Client: The target is Apoptosis inhibitor 5 from flowering plants, possibly just one domain of it: MATANADAAEVERLYELGDRLSSAKDKSQHAADYEAIIASVKGQNVKAKQLAAQLIPRYFRSFPALGTFAMEAMFDLVEMEELAIRIQAIRGFPLLGKDAEFISKIADILGQLLTSEENVERDAVHKALMSLIRQDVKNSLQPLFKHVESGSEIREKIICFLRDKVFPVKAELLKPQAEMERYITDLIKKVCTRATIFLFI

The starting binder is a nanobody: QVQLVESGGGLVQAGGSLRLSCAASGFIFIITKMYWYRQAPGKEREWVAAINVPFGRTEYADSVKGRFTISRDNAKNTVYLQMNSLKPEDTAVYYCYVYRRGEYWGQGTQVTVSA

A model of the two together, with the target as the first chain:
Amino acid sequence: MATANADAAEVERLYELGDRLSSAKDKSQHAADYEAIIASVKGQNVKAKQLAAQLIPRYFRSFPALGTFAMEAMFDLVEMEELAIRIQAIRGFPLLGKDAEFISKIADILGQLLTSEENVERDAVHKALMSLIRQDVKNSLQPLFKHVESGSEIREKIICFLRDKVFPVKAELLKPQAEMERYITDLIKKVCTRATIFLFI
Amino acid sequence: QVQLVESGGGLVQAGGSLRLSCAASGFIFIITKMYWYRQAPGKEREWVAAINVPFGRTEYADSVKGRFTISRDNAKNTVYLQMNSLKPEDTAVYYCYVYRRGEYWGQGTQVTVSA
Repeated sequence: MATANADAAEVERLYELGDRLSSAKDKSQHAADYEAIIASVKGQNVKAKQLAAQLIPRYFRSFPALGTFAMEAMFDLVEMEELAIRIQAIRGFPLLGKDAEFISKIADILGQLLTSEENVERDAVHKALMSLIRQDVKNSLQPLFKHVESGSEIREKIICFLRDKVFPVKAELLKPQAEMERYITDLIKKVCTRATIFLFI
Repeated sequence: QVQLVESGGGLVQAGGSLRLSCAASGFIFIITKMYWYRQAPGKEREWVAAINVPFGRTEYADSVKGRFTISRDNAKNTVYLQMNSLKPEDTAVYYCYVYRRGEYWGQGTQVTVSA
């Protein structure tokens, strides 16, 4: 009872912090509110962590000085035991792509999460990767292709994702990026063998 | 299966240096926070240093600031602890630690600093 009341109060505080950030005319004056949301990730409250996974990405761009801390908190959330927390964190990753460096790191991480054994988690990863790719095709695909080129252990998962999710819509993603289309085509040719293609079919 | 394997411990004279390694596997290395702890005989395990692998941000216990440096090599999934200006009070078993859907500890590596 006392723990349940404390947990509910923590969630209510997070909603209050989110409301202040939402209504603020100059969000930069509310860095302490954003820091408090980030700090809630350290606790044991499942509902607070799920809400934090939603709020941290939502206001991420308003607090560039806190960007690495916010990103680290989201990485903590994606490694939690609770599937619901991990899925909410994955859904937030595309909002963290403020520049090429962050986009490349997020794409690399999402690529590695393609190995998830949970169907609903993999589905969330697919959607997050496509969202990120639509924001910046080149910087999202480069880290994925590095795994393919290097023979990384996730190589086959990445090739399957490209084949099943990216290539069917490549015309929409690559206009007017003919150079990226040639890069993708050349890379697939380099890594495709008769055995590799058969393994994925 | 998370695995952490420490190495690089040994006997060294005061003022000397050692470099510890922690080879990690079974989790996504580039999103994790990794830690070094140590335990001297008859004492509680204490935190020494941490690294947030994604951006390389480091933290140190006051007792080792300026003497120890934690670093990582993302290509090898390995974290290092460079220990300089060693003192007899640094003598301990050093443990690598990670949280990834649970707590995981390495087996530890002995560091002995003689006077």

Where does it sit?

Consultant: On a mostly helical surface. Hydrophobic target residues such as F69, M71, F75, V78, F102, I109 and L113 lie among the acidic E72, E79 and D108 and the basic R86 and K105. All three nanobody CDR loops take part, and numbering runs sequentially along each chain. Every structure and binding effect here is a computational prediction, with no experimental measurement behind it.

Client: What happens with F55R in CDR2 and R101N in CDR3?

Consultant: The design is predicted to bind far more weakly than the start. Binder F55 originally rests against target T68, M71, E72, F102 and K105. Binder R101 forms a salt bridge and a backbone hydrogen bond with target E79. With both replaced, no reliable pose emerges, and the loss cannot be divided between them.

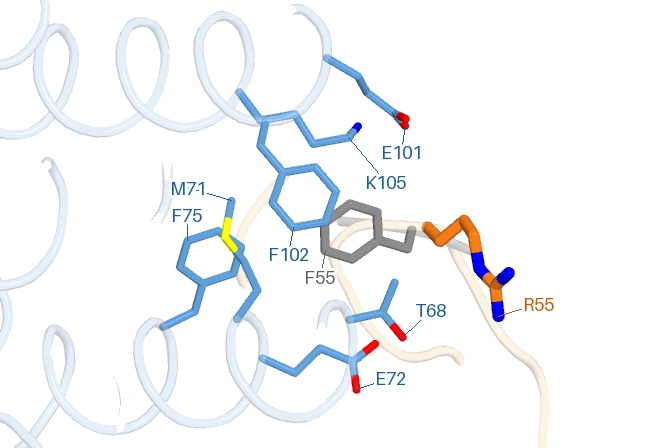
F55R laid onto the earlier pose near target M71, F102 and K105, with the old side chain gray, the new one orange and target residues blue. Here and below, any dashes link polar atoms that lie close in one sampled model; the description keeps to bonds found in a majority of the models.

Client: And F55K alone?

Consultant: It brings a large predicted loss against the start, again without a dependable pose. Lysine could in principle pair with target E72, but I infer that a flexible, charged chain is a poor replacement for a flat ring beside target M71 and F102.

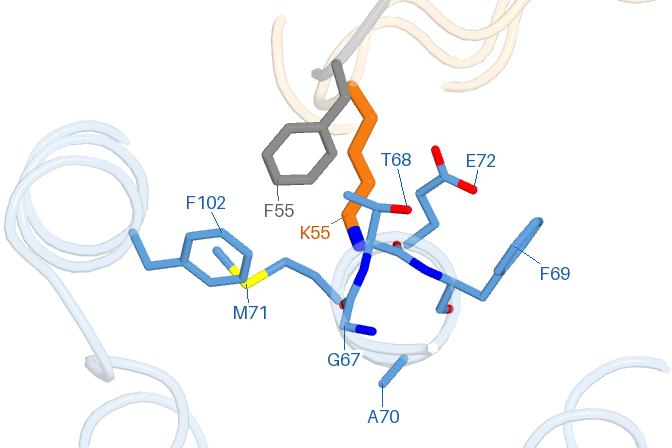
F55K laid onto the earlier pose, near target T68, M71, E72 and F102.

Client: What about F55L, with G102Y in CDR3?

Consultant: That design is far inferior by the score. Leucine keeps position 55 hydrophobic but gives up the ring, while tyrosine adds bulk where the binder's glycine only grazes target E81. The placement is too uncertain to read new contacts, and either substitution could be responsible.

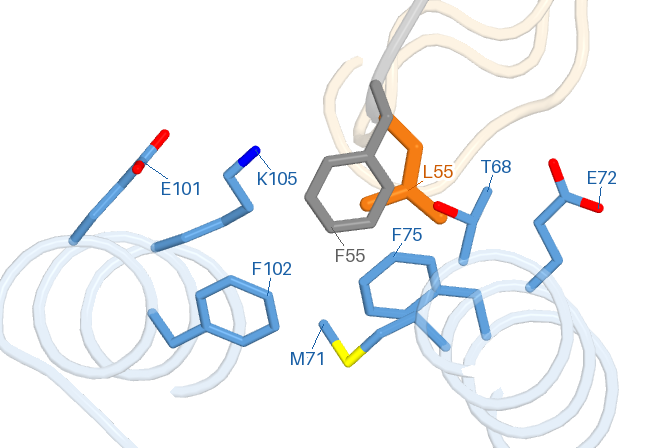
F55L near target M71, F75, F102 and K105.

Client: How does N52P in CDR2 fare?

Consultant: It is predicted to be very harmful. The asparagine lies against target E72, whereas proline makes no lasting contact. The pose shifts, binder P54 loses its backbone hydrogen bond to target K105, and binder I28 and F55 leave target Q112 and T68, respectively. Proline's constrained backbone may distort the loop.

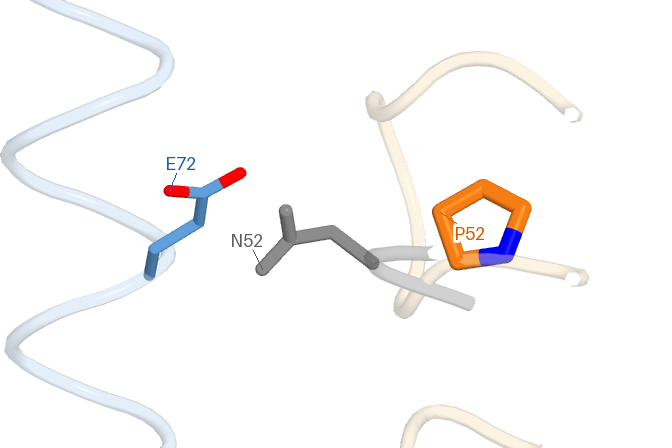
N52P with target E72.

Client: Suppose F55L is paired with G102S?

Consultant: Predicted binding is much worse than for the start, and no trustworthy pose replaces the F55 contacts. Both leucine designs fare badly, whether binder position 102 is small or large. That casts suspicion on losing the ring, although leucine is not tested alone.

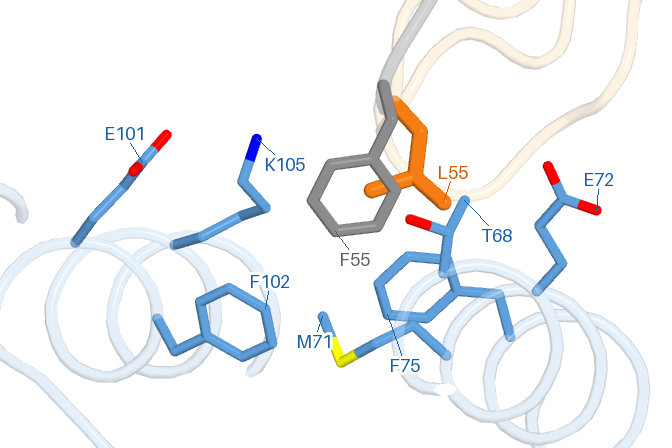
F55L beside target T68, M71, E72 and F102.

Client: What does R101H do?

Consultant: It gives a predicted loss. Histidine hydrogen-bonds to the backbone of target E79 and touches target M80 and E81, but arginine's salt bridge and backbone-to-backbone bond with E79 are gone. Arginine's reach and charge seem to be worth its closeness to the positive target R86.

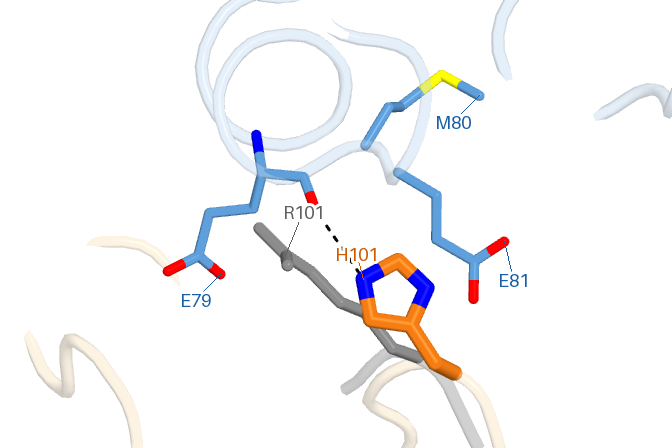
R101H near target E79, M80 and E81, with the old binder laid onto the new pose.

Client: And P54E with R57W, both in CDR2?

Consultant: Together they are predicted to be harmless, about level with the start, which remains the best design so far. Glutamate keeps proline's contact with target F75 and backbone bond to target K105, and adds a salt bridge to K105. Tryptophan trades arginine's salt bridge with target E72 for a hydrogen bond and loses target F69. The pose moves, taking binder I31 off target F75 and E79, so gains and losses may cancel.

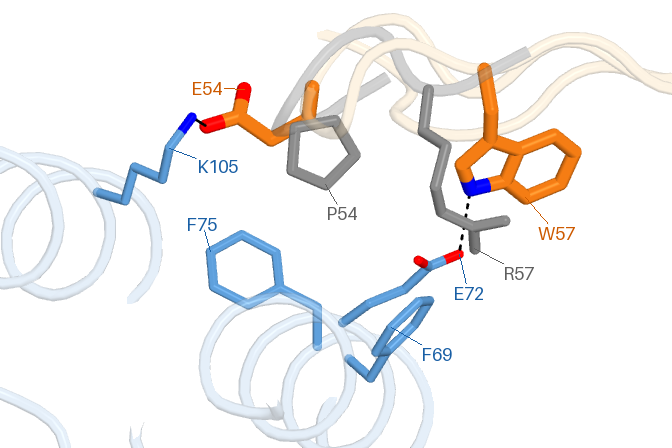
P54E and R57W with target F69, E72, F75 and K105.

Client: What about R101S?

Consultant: The design is inferior to the start by the score. Serine only brushes target E79 and E81, where arginine packs against both and bonds to E79. As with histidine, a shorter side chain without a firm positive charge seems to serve this acidic patch less well.

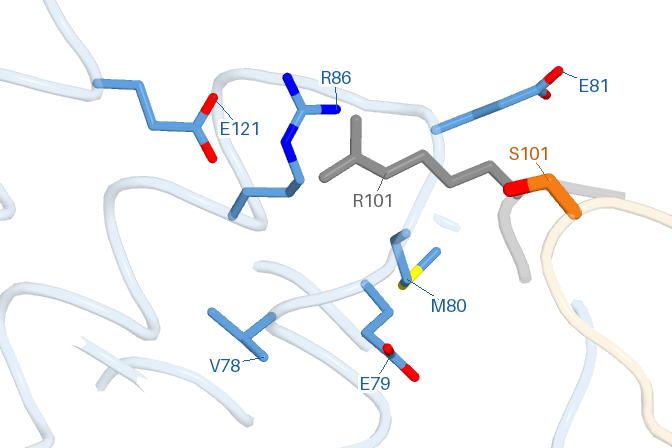
R101S near target E79, E81 and R86.

Client: And F55D?

Consultant: The predicted loss is large, and the binder has no convincing pose. Aspartate removes the broad nonpolar face that meets target M71 and F102. It would also bring negative charge near target E72, but since lysine fares badly too, the missing ring is the likelier common cause.

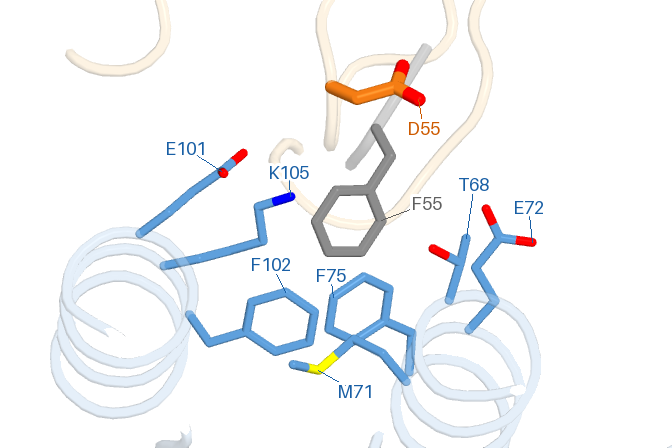
F55D among target M71, E72, F102 and K105.

Client: What if R57E reverses that residue's charge?

Consultant: The nanobody is predicted to bind more weakly. Arginine pairs with target E72 and leans on target F69. Glutamate does neither and puts like charges close together, while binder F55 slips off target F102. Repulsion is a plausible cause, given that neutral tryptophan is tolerated here alongside P54E.

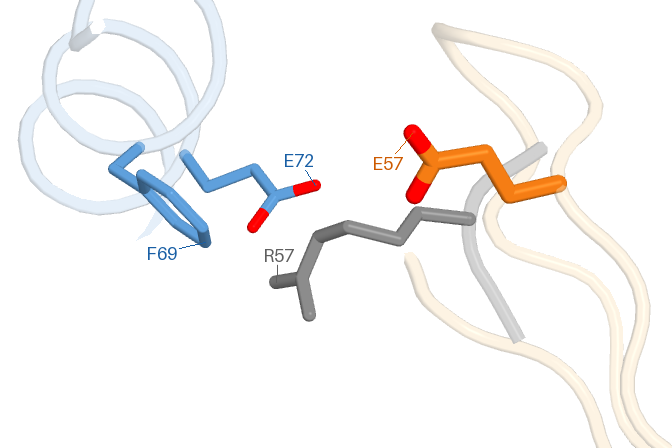
R57E with target F69 and E72.

Client: How about I31L in CDR1?

Consultant: This substitution is predicted to be helpful, and it gives the new best design so far. Leucine keeps isoleucine's contacts with target F75, E79 and I109 and also reaches V78. Binder Y99 picks up target M80 as well. Branching one carbon farther from the backbone apparently fits this largely hydrophobic patch better.

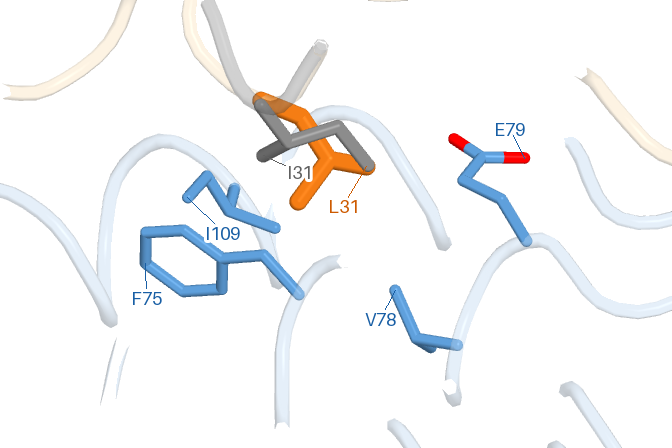
I31L against target F75, V78, E79 and I109.

Client: With I31L carried forward, what does G102F do?

Consultant: Predicted binding is worse. Glycine skims target E81, and phenylalanine finds no stable partner. Binder Y99 loses target M80, and binder R101 loses its backbone-to-backbone bond with target E79. The CDR3 loop may depend on glycine's small size or flexibility.

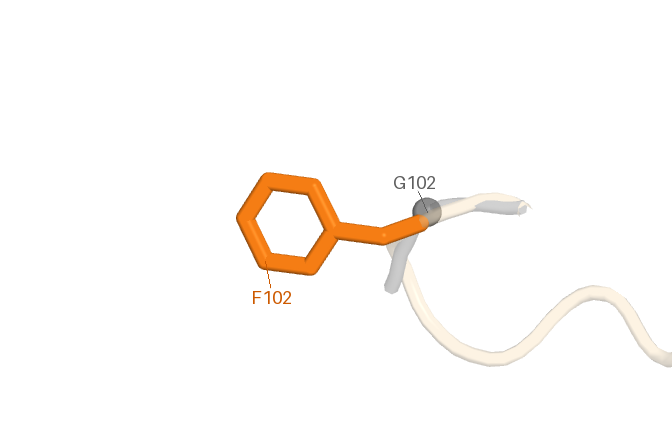
G102F, with the old binder laid onto the new pose and no target residue close enough to draw.

Client: And P54A in CDR2 with R100S in CDR3?

Consultant: The pair yields a predicted gain over the I31L design and joins the best design so far. Alanine retains proline's contact with target F75 and backbone bond to target K105, and also packs against K105. Serine replaces arginine's salt bridge to target E79 with a hydrogen bond. Binder R101 leaves target E81 but gains a bond to the backbone of target V78. Neither substitution is tested alone, so the credit stays with the pair.

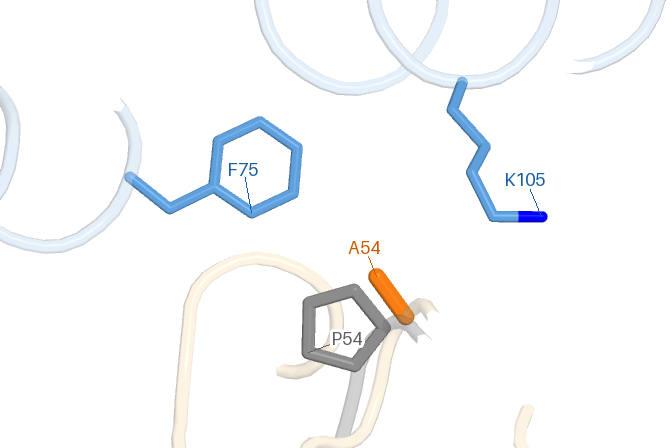
P54A beside target F75 and K105.

Client: What about I30D in CDR1 with F55N?

Consultant: By the score, it is inferior to the best design so far. Binder position 30 gives up its packing on target I109 and puts a negative charge near target D108. Asparagine at 55 scarcely reaches target T68 and loses the ring's other contacts. Binder K33 gains salt bridges to target E72 and D76, apparently too little to compensate. Either substitution could contribute.

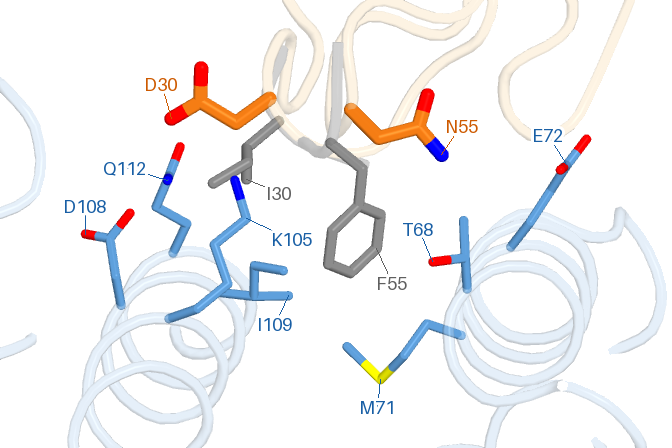
F55N and I30D near target T68, M71, D108 and I109.

Client: And S100G?

Consultant: It is predicted to be harmful. Serine's hydrogen bond to target E79 disappears, and glycine makes no consistent contact. Next door, binder R101 loses its salt bridge to E79 and its bonds to the backbone of target V78 and E79. I infer that a side chain bonding to E79 helps hold this stretch of CDR3 in place.

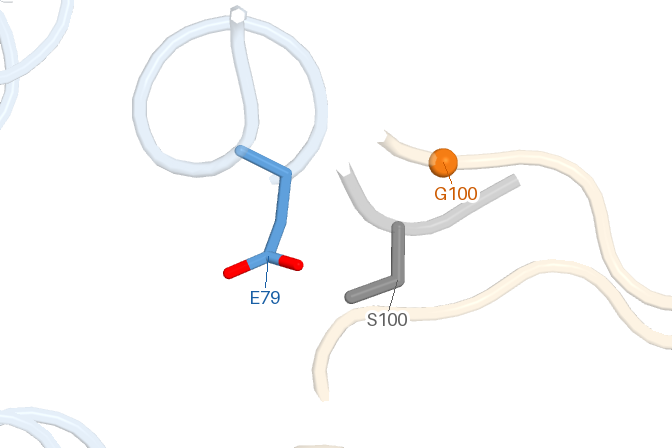
S100G beside target E79.

Client: How do Y99V and R101P do together in CDR3?

Consultant: The design is predicted to bind much more weakly. Tyrosine touches target E79 and E81 only lightly, and valine has no regular contact. Proline hardly meets E79, losing arginine's salt bridges to target E79 and E121 and its bonds to the target backbone. It has neither a charge nor a backbone NH to offer, which fits the other losses at 101, though Y99V may share the blame.

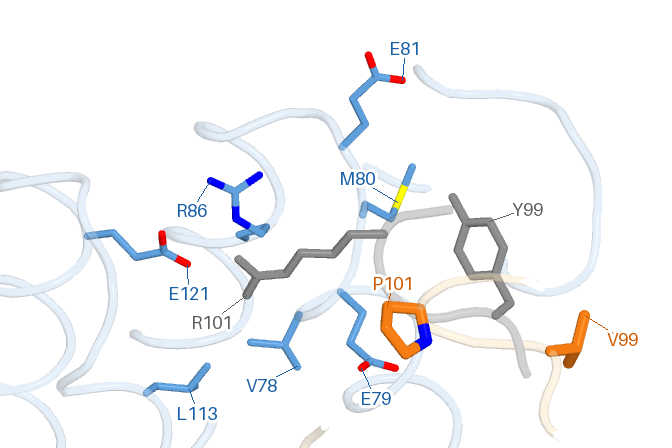
R101P and Y99V near target V78, E79, R86 and E121.

Client: What about I28M with I30V in CDR1?

Consultant: They produce a predicted loss. Binder I28 rests on target Q112 and L113, but methionine holds neither. Valine at 30 keeps target I109 and adds Q112. The pose shifts, bringing binder T32 onto target F75 and E79 while binder L31 leaves F75, V78 and E79. Side-chain shape seems to matter here, though the two effects cannot be separated.

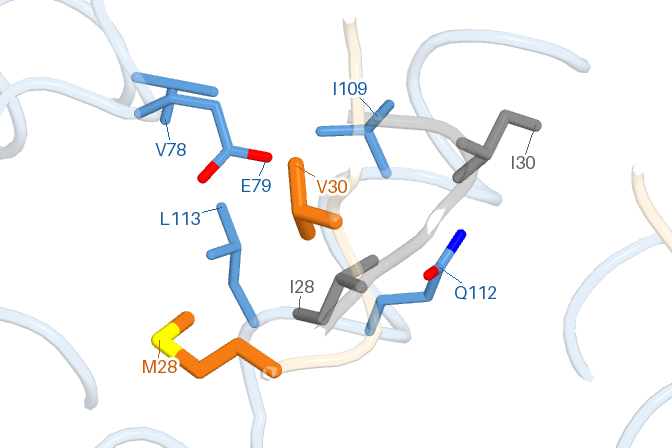
I30V and I28M near target I109, Q112 and L113, with the old binder laid onto the new pose.

Client: And N52Y?

Consultant: It is superior by the score and becomes the best design so far. Tyrosine packs against target E72 just as asparagine does, so the contacts do not explain the gain. A broader surface or better support for the loop is possible, but that is conjecture.

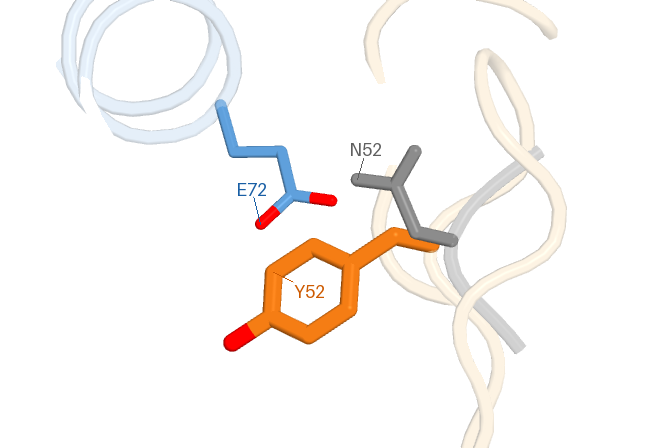
N52Y against target E72.

Client: Which design is best overall?

Consultant: The one carrying I31L, N52Y, P54A and R100S. It is predicted to bind far more tightly than the start, and its interface is modelled with confidence: QVQLVESGGGLVQAGGSLRLSCAASGFIFILTKMYWYRQAPGKEREWVAAIYVAFGRTEYADSVKGRFTISRDNAKNTVYLQMNSLKPEDTAVYYCYVYSRGEYWGQGTQVTVSA

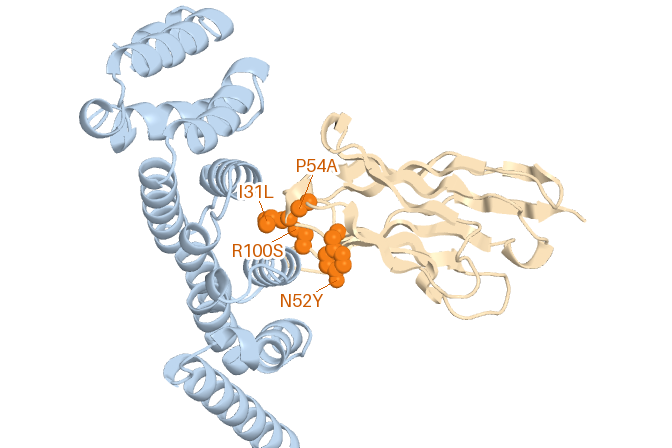
The whole final complex, with the target pale blue, the binder pale orange and side chains that differ from the start as orange spheres.

Client: So what does this target want from a binder?

Consultant: The predictions favor hydrophobic packing supported by well-placed polar bonds. In CDR2, they favor phenylalanine at 55, against target T68, M71, F102 and K105, since every design replacing it loses ground. They also favor tyrosine at 52 and arginine at 57, both meeting target E72. Alanine at 54 keeps the backbone bond to target K105, though its predicted benefit is seen only together with R100S.

In CDR1, they favor aliphatic side chains: leucine at 31 on target F75, V78 and I109, and the original isoleucines at 28 and 30, which cover target I109, Q112 and L113. In CDR3, they favor a hydrogen-bond donor such as serine at 100 for target E79, arginine at 101 to reach target E121 and the backbone of V78 and E79, and glycine at 102.

They weigh against charged or smaller replacements at binder position 55, proline at 52, glycine at 100, shorter residues at 101 and bulk at 102. Acidic side chains facing target E72, and probably D108, are also disfavored.